The binder covered a surface made mostly of β-strands on an S24 family peptidase from Neisseriaceae, with polar loops bordering a hydrophobic patch. Every structure and effect described here was predicted, and none rests on a binding measurement.

Target sequence: MVKVRGDSMRGVLENDDTILVDHTQITPTDDIYAIRLGDEVFVKRIQRLPNKLRVVSVNPDYEPFEIDLSDDNSNFSIIGKVVWLGRVL

Starting minibinder, 88 residues: DLRMRKELAAKVMKGYVKQKYGIDIDIERDIDVKVDPKDPDILNVDIDNTGSKQPLSIKMKANITFDKDSDGNILLIMSIISVTVYLN

This is the structural model for those sequences.
Amino acid sequence: MVKVRGDSMRGVLENDDTILVDHTQITPTDDIYAIRLGDEVFVKRIQRLPNKLRVVSVNPDYEPFEIDLSDDNSNFSIIGKVVWLGRVL
Amino acid sequence: DLRMRKELAAKVMKGYVKQKYGIDIDIERDIDVKVDPKDPDILNVDIDNTGSKQPLSIKMKANITFDKDSDGNILLIMSIISVTVYLN
Repeated sequence: MVKVRGDSMRGVLENDDTILVDHTQITPTDDIYAIRLGDEVFVKRIQRLPNKLRVVSVNPDYEPFEIDLSDDNSNFSIIGKVVWLGRVL
Repeated sequence: DLRMRKELAAKVMKGYVKQKYGIDIDIERDIDVKVDPKDPDILNVDIDNTGSKQPLSIKMKANITFDKDSDGNILLIMSIISVTVYLN
């Protein structure tokens, strides 16, 4: 195991990147979404499973994890589907 | 800063339209961004390229936020609240 802090978005997001997020699409399908966990925003691939979501990092060095949809989870929300990413400076 | 938010929204939309529709719209000619009269946190984005060979019209409501990712990097997030697209 390599302990590398804060690189789960390496090669996908950089400082001062801009994402365009479609907030009308918050019922997840197998695609890339912006999500909020606590006070932090993540860009992840979301896979829908029965009664849960599988959250997959775009950096393959990170293990997927799951969010149980049957539980009340006030620390997790889906901001929306990422439909564009770029640098606008 | 409202000027910065408008400029950012226009640049995002130019990139998005190019990526999604293959159309290279002009920010000054084709994109109008105004603050929503009822909600100062919402931008109304109007895109009109209907006079061109590839006509496109978009009416969008969006907001822009600045958030932190897990690395502490500042992310600019433009969120589509509603959108209507007209193609011909």

The binder's fourth strand paired with the target's backbone along I19 to H23, and its first helix lay over target L20, V83, W84 and V88. Its third strand reached target R36 and V41. Each mutant was made from the best design so far, the incumbent, and compared with it. All swaps were in the binder, and since they came in pairs, explanations of their separate effects are inferences.

Y16R+I74Q was predicted to impair binding severely. The binder's Y16 had rested on target L20, V83 and W84, while the backbone of its I74 hydrogen-bonded to target N15. The mutant could not be placed reliably, leaving no new contacts to read, but a charged arginine was probably a poor substitute for an aromatic ring on that hydrophobic patch.

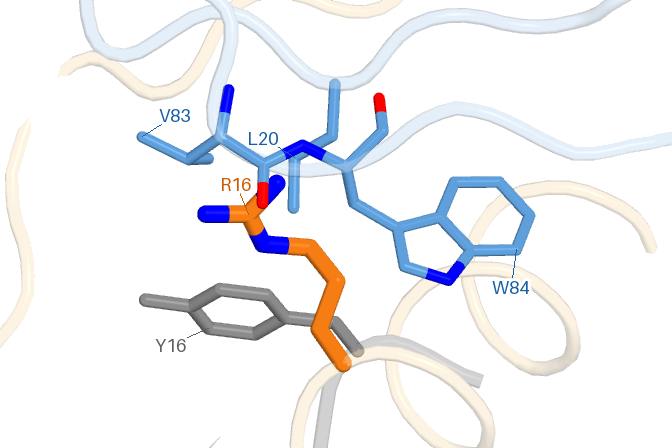
Y16R laid onto the earlier design's pose beside target L20, V83 and W84, with the old side chain gray, the new one orange and target residues blue. These views use one predicted model apiece and draw its polar contacts as dashes; the text goes by what most predictions agree on, which may be fewer bonds.

D69E+L76E underperformed in silico. Position 69 stayed marginal to the interface. The binder's L76 had touched target T18 and paired with the backbone of target I19, whereas glutamate associated with target M1, V2 and K3 instead. Disturbed strand pairing was the likely cost.

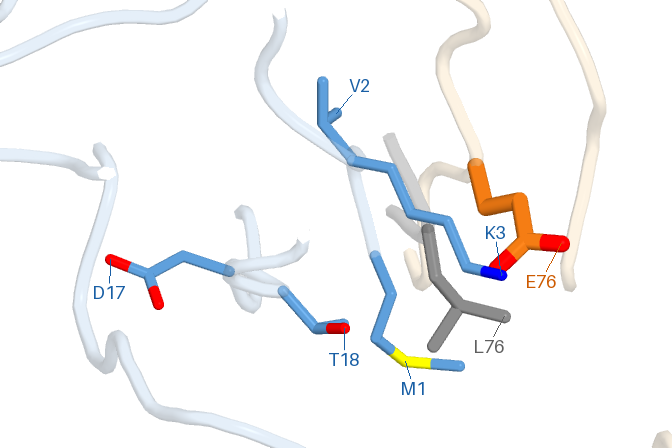
L76E with target M1, V2, K3, D17 and T18.

Y16M+D67L came out behind in the prediction. Of the tyrosine's partners, methionine kept only target W84. Leucine could not form the salt bridge that binder D67 had made with target R36, and the pose shifted. Either the thinner hydrophobic cover or the missing charge could have been responsible.

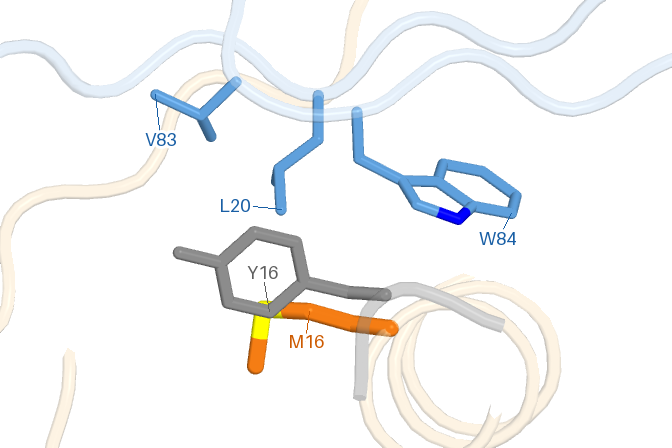
Y16M with target L20, V83 and W84.

With S70Y+N73T, predicted binding was reduced. Tyrosine kept the serine's contact with target F42 and added target R5 and G6, while threonine still touched target N15. However, binder K68 lost its backbone pairing with target V41, suggesting that the bulky loop residue gained its contacts at a neighbour's expense.

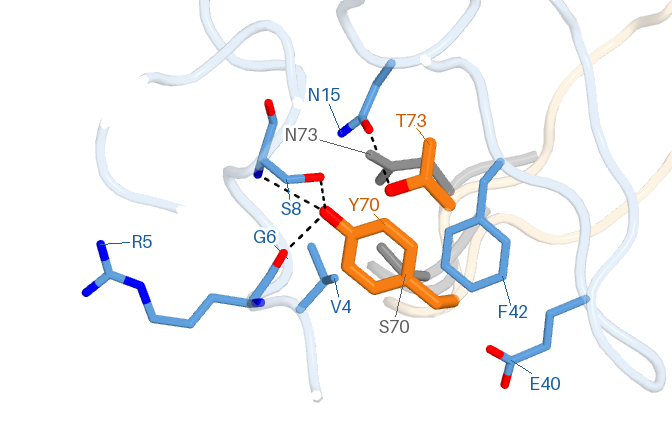
S70Y+N73T with target R5, G6, N15, F42 and nearby residues.

D67E+I81L was expected to enhance affinity and became the incumbent. Glutamate preserved the salt bridge to target R36 and the contact with target V41, perhaps more comfortably given its extra methylene. Leucine settled against target H23, where isoleucine had only grazed target T24.

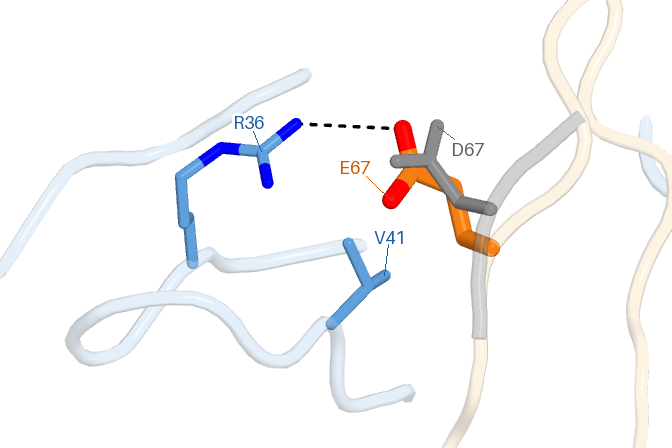
D67E with target R36 and V41.

K11R+D71P left predicted binding essentially unchanged and was not kept. Like lysine, arginine lay against target V88 and hydrogen-bonded to its backbone. Position 71 had no steady contact in the incumbent, and proline merely brushed target R5 and G6.

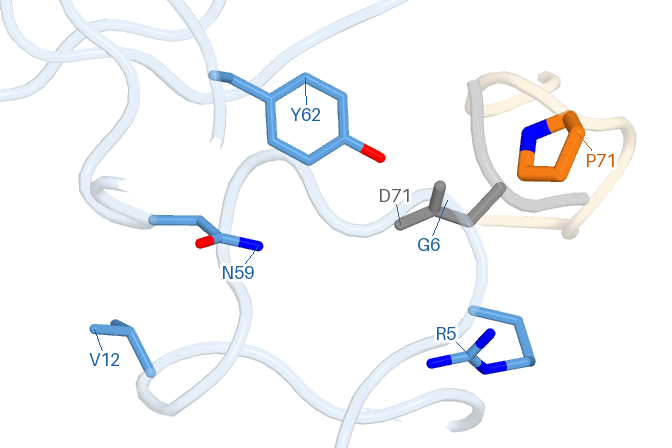
D71P with target R5, G6, V12, N59 and Y62.

L8K+E67N was predicted to impair binding. Lysine retained the leucine's contact with target V88 and added a hydrogen bond to its backbone. Asparagine reduced the salt bridge with target R36 to a neutral hydrogen bond. Together with the earlier leucine at 67, this suggested that the negative charge mattered.

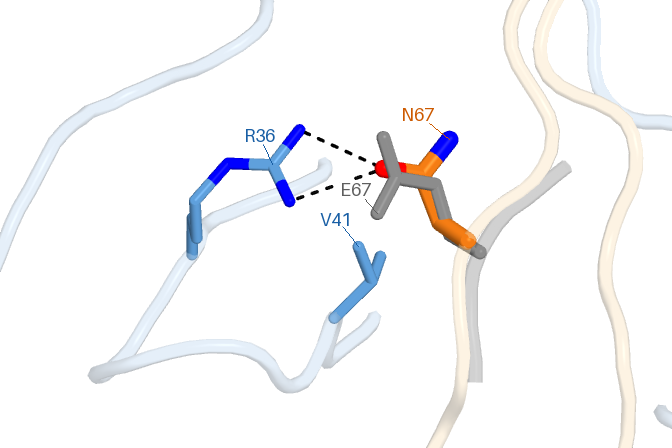
E67N with target R36 and V41.

The prediction put L75T+I80Y behind the incumbent. The smaller threonine gave up the leucine's contact with target L13 and only skimmed target D17. Tyrosine kept the contacts of position 80 and added a hydrogen bond to target D22, which apparently did not compensate. Binder K68 and S70 also lost their holds on target V41 and F42.

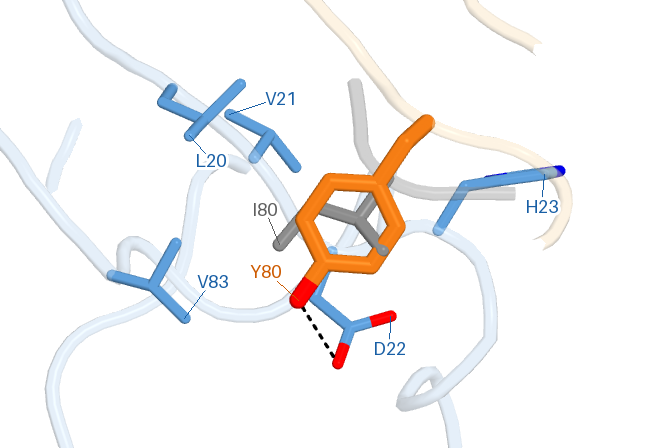
I80Y with target L20, V21, D22, H23 and V83.

S79H+L81N was expected to reduce affinity. Histidine made firmer contact with target V21 than serine had, but asparagine largely withdrew from target H23, where leucine had rested. Losing a nonpolar side chain at 81 may have outweighed the gain.

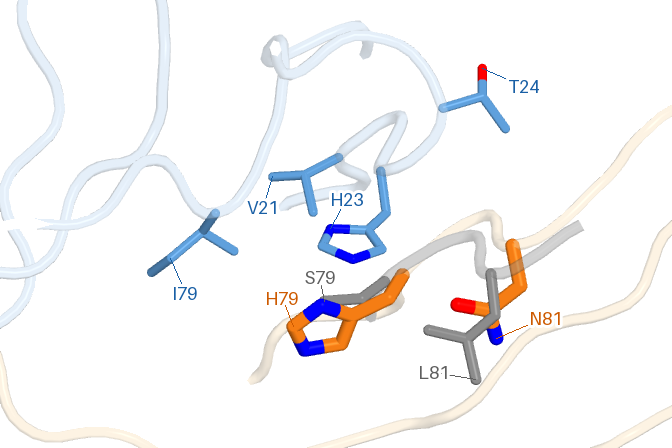
S79H+L81N with target V21, H23, T24 and I79.

S70G+S79T outperformed the incumbent in silico and replaced it. Glycine loosened the contact with target F42, while threonine reached target H23, which serine had not. Threonine's β-branched shape suits a strand, and glycine may have let the loop relax, consistent with the poorer showing of tyrosine at 70.

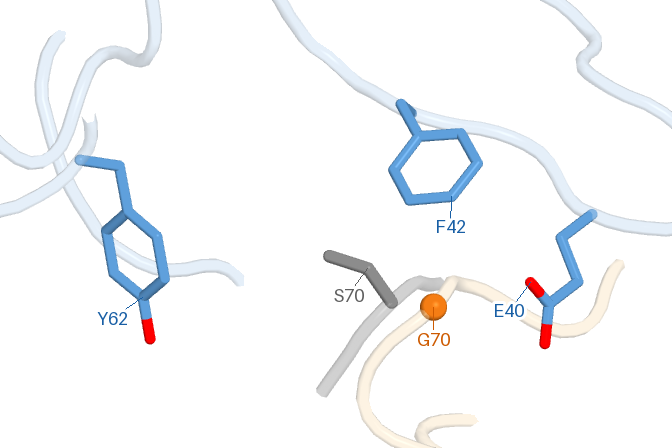
S70G with target E40, F42 and Y62.

Predicted binding was sharply reduced by I80V+S82N. Valine kept the isoleucine's contacts with target L20 and D22 and its backbone pairing with target V21 and H23. Position 82 remained peripheral. Binder I74 lost its backbone pairing with target D16, but the contacts did not explain so large a drop.

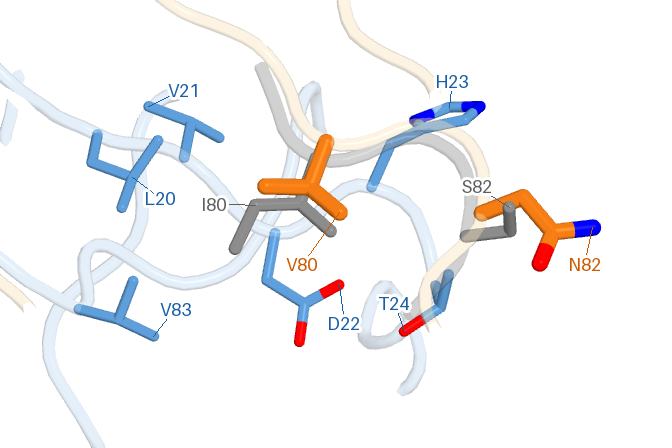
I80V+S82N with target L20, V21, D22, H23, T24 and V83.

N73I+M78V underperformed in silico. Isoleucine left target N15 for target L13 and E14. Valine kept the methionine's backbone pairing and its contact with target L20. Elsewhere, binder G70 replaced K68 in pairing with target V41 and binder D71 gained a salt bridge to target K44, while binder T79 lost target H23. The rearrangement obscured which swap was costly.

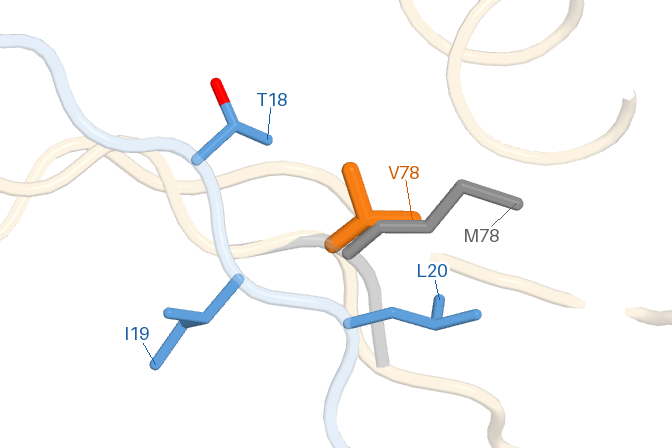
M78V with target T18, I19 and L20.

L8D+M78N came out far behind in the prediction. Aspartate nearly abandoned target V88, which leucine had covered. Asparagine still touched target L20, but its backbone paired with target V21 and H23 instead of I19 and V21. The pose shifted, and binder I74 lost its bonds to target N15 and D16. Short polar side chains seemed unable to hold the original strand register.

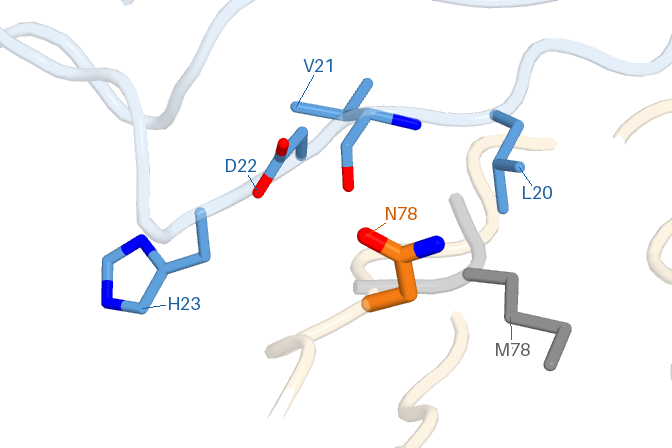
M78N with target L20, V21, D22 and H23, the old binder laid onto the new pose.

Y16L+L75Y was expected to reduce affinity greatly. It removed the ring covering target L20, V83 and W84 and enlarged the side chain facing target L13. No trustworthy placement emerged. Since arginine, methionine and leucine at 16 had all appeared in losing mutants, hydrophobicity alone seemed insufficient there.

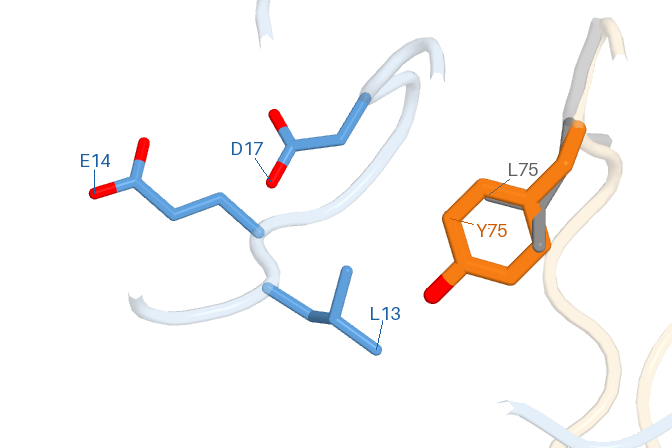
L75Y with target L13, E14 and D17.

I74T+L76A made no appreciable difference to predicted binding, so the incumbent stayed. Position 74 kept its backbone bonds to target N15 and D16. Alanine, like leucine, paired with target D17 and I19 and touched target T18. These positions appeared to work largely through their backbones, without needing large hydrophobic side chains.

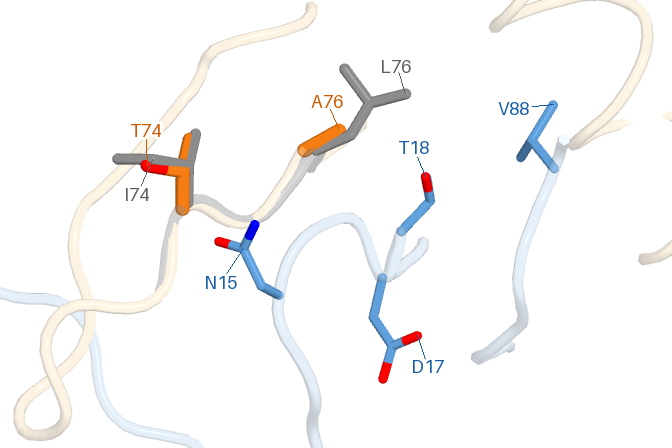
I74T+L76A with target N15, D17, T18 and V88.

For M13I+L81M, predicted binding was also about the same, and neither swap was retained. The binder's M13 had only brushed target L20, and isoleucine made no steady contact. Methionine at 81 lay against target H23, while the incumbent's leucine had by then only a faint contact with target T24. Either nonpolar residue seemed acceptable at this edge.

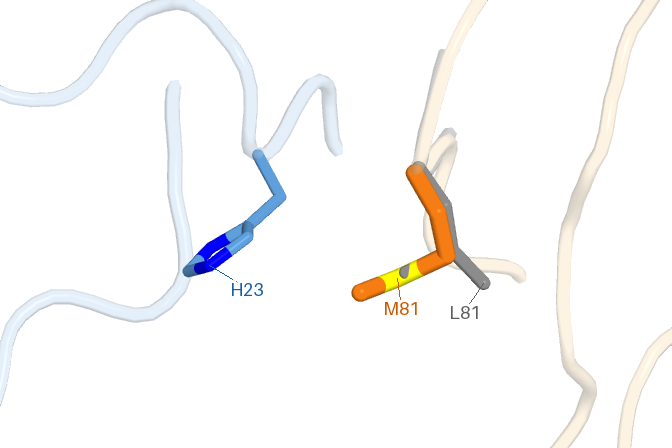
L81M with target H23.

L76N+I77V was predicted to improve binding and took over as incumbent. Asparagine preserved the backbone pairing with target D17 and I19 and added hydrogen bonds to target T18 and the backbone of target D16. Valine kept target I19 but gave up the isoleucine's contacts with target V21 and V41. The new bonds were the likelier benefit: a neutral amide could donate to this polar, acidic stretch, as leucine, alanine and glutamate could not.

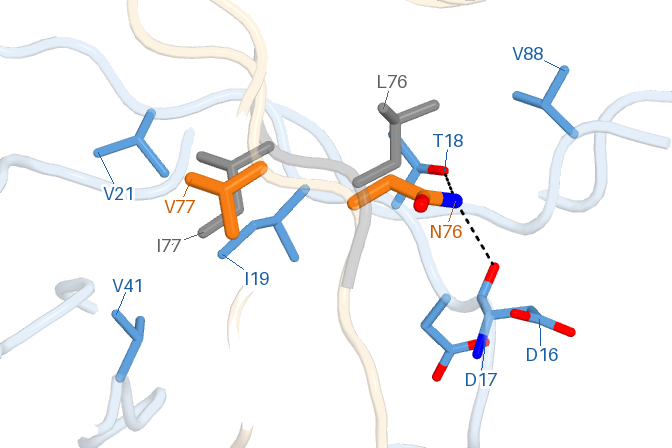
L76N+I77V with target D16, D17, T18, I19, V21, V41 and V88.

L8R+L75R underperformed by a wide margin in silico. The arginines kept the leucines' contacts with target V88 and L13 and added hydrogen bonds, from position 8 to target T18 and from position 75 to target E14 and N15. Yet binder N73 and I74 both lost target N15. The new bonds may have displaced better ones, while placing charges against hydrophobic residues.

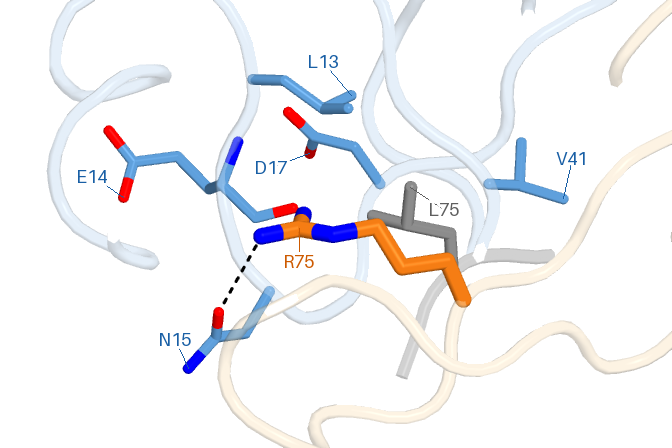
L75R with target L13, E14, N15, D17 and V41.

The best design overall carried D67E+S70G+L76N+I77V+S79T+I81L. It came out far ahead of the start in the prediction, and its interface was modelled with confidence.

Final sequence: DLRMRKELAAKVMKGYVKQKYGIDIDIERDIDVKVDPKDPDILNVDIDNTGSKQPLSIKMKANITFEKDGDGNILNVMTILSVTVYLN

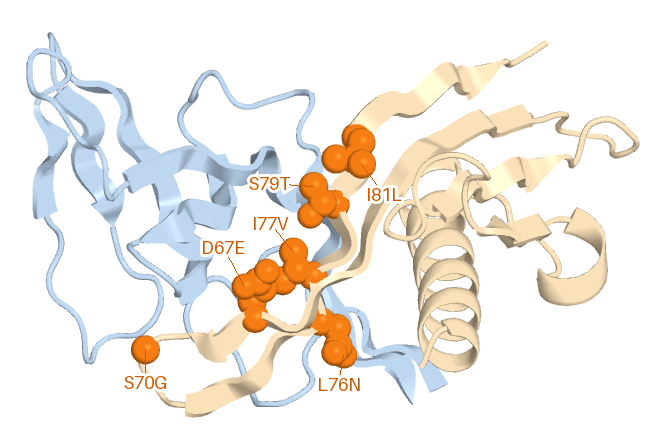
The final complex, with the target pale blue, the binder pale orange and side chains that differ from the start as orange spheres.

The predictions favored a binder whose strand, from position 74 to 80, stayed hydrogen-bonded in register along target N15 to H23. Within that strand they favored a neutral amide at 76 beside target D16 and T18, leucine at 75 against target L13, and methionine at 78 and isoleucine at 80 over target L20. Valine sufficed at 77, while threonine at 79 and leucine or methionine at 81 suited the edge near target H23. On the helix, they favored tyrosine at 16 over target L20, V83 and W84, and leucine at 8 against target V88. An acidic residue at 67 facing target R36, a small loop residue at 70 and asparagine at 73 beside target N15 completed the interface.

With the caution that no swap was tested alone, the predictions argued against removing the ring at 16, neutralising 67, adding bulk at 70, shrinking 78 or 80, and placing charges at 8, 75 or 76. Added hydrogen bonds looked useful when they reinforced the existing strand pairing, and gave no predicted net gain when neighbouring backbone bonds were lost along the way.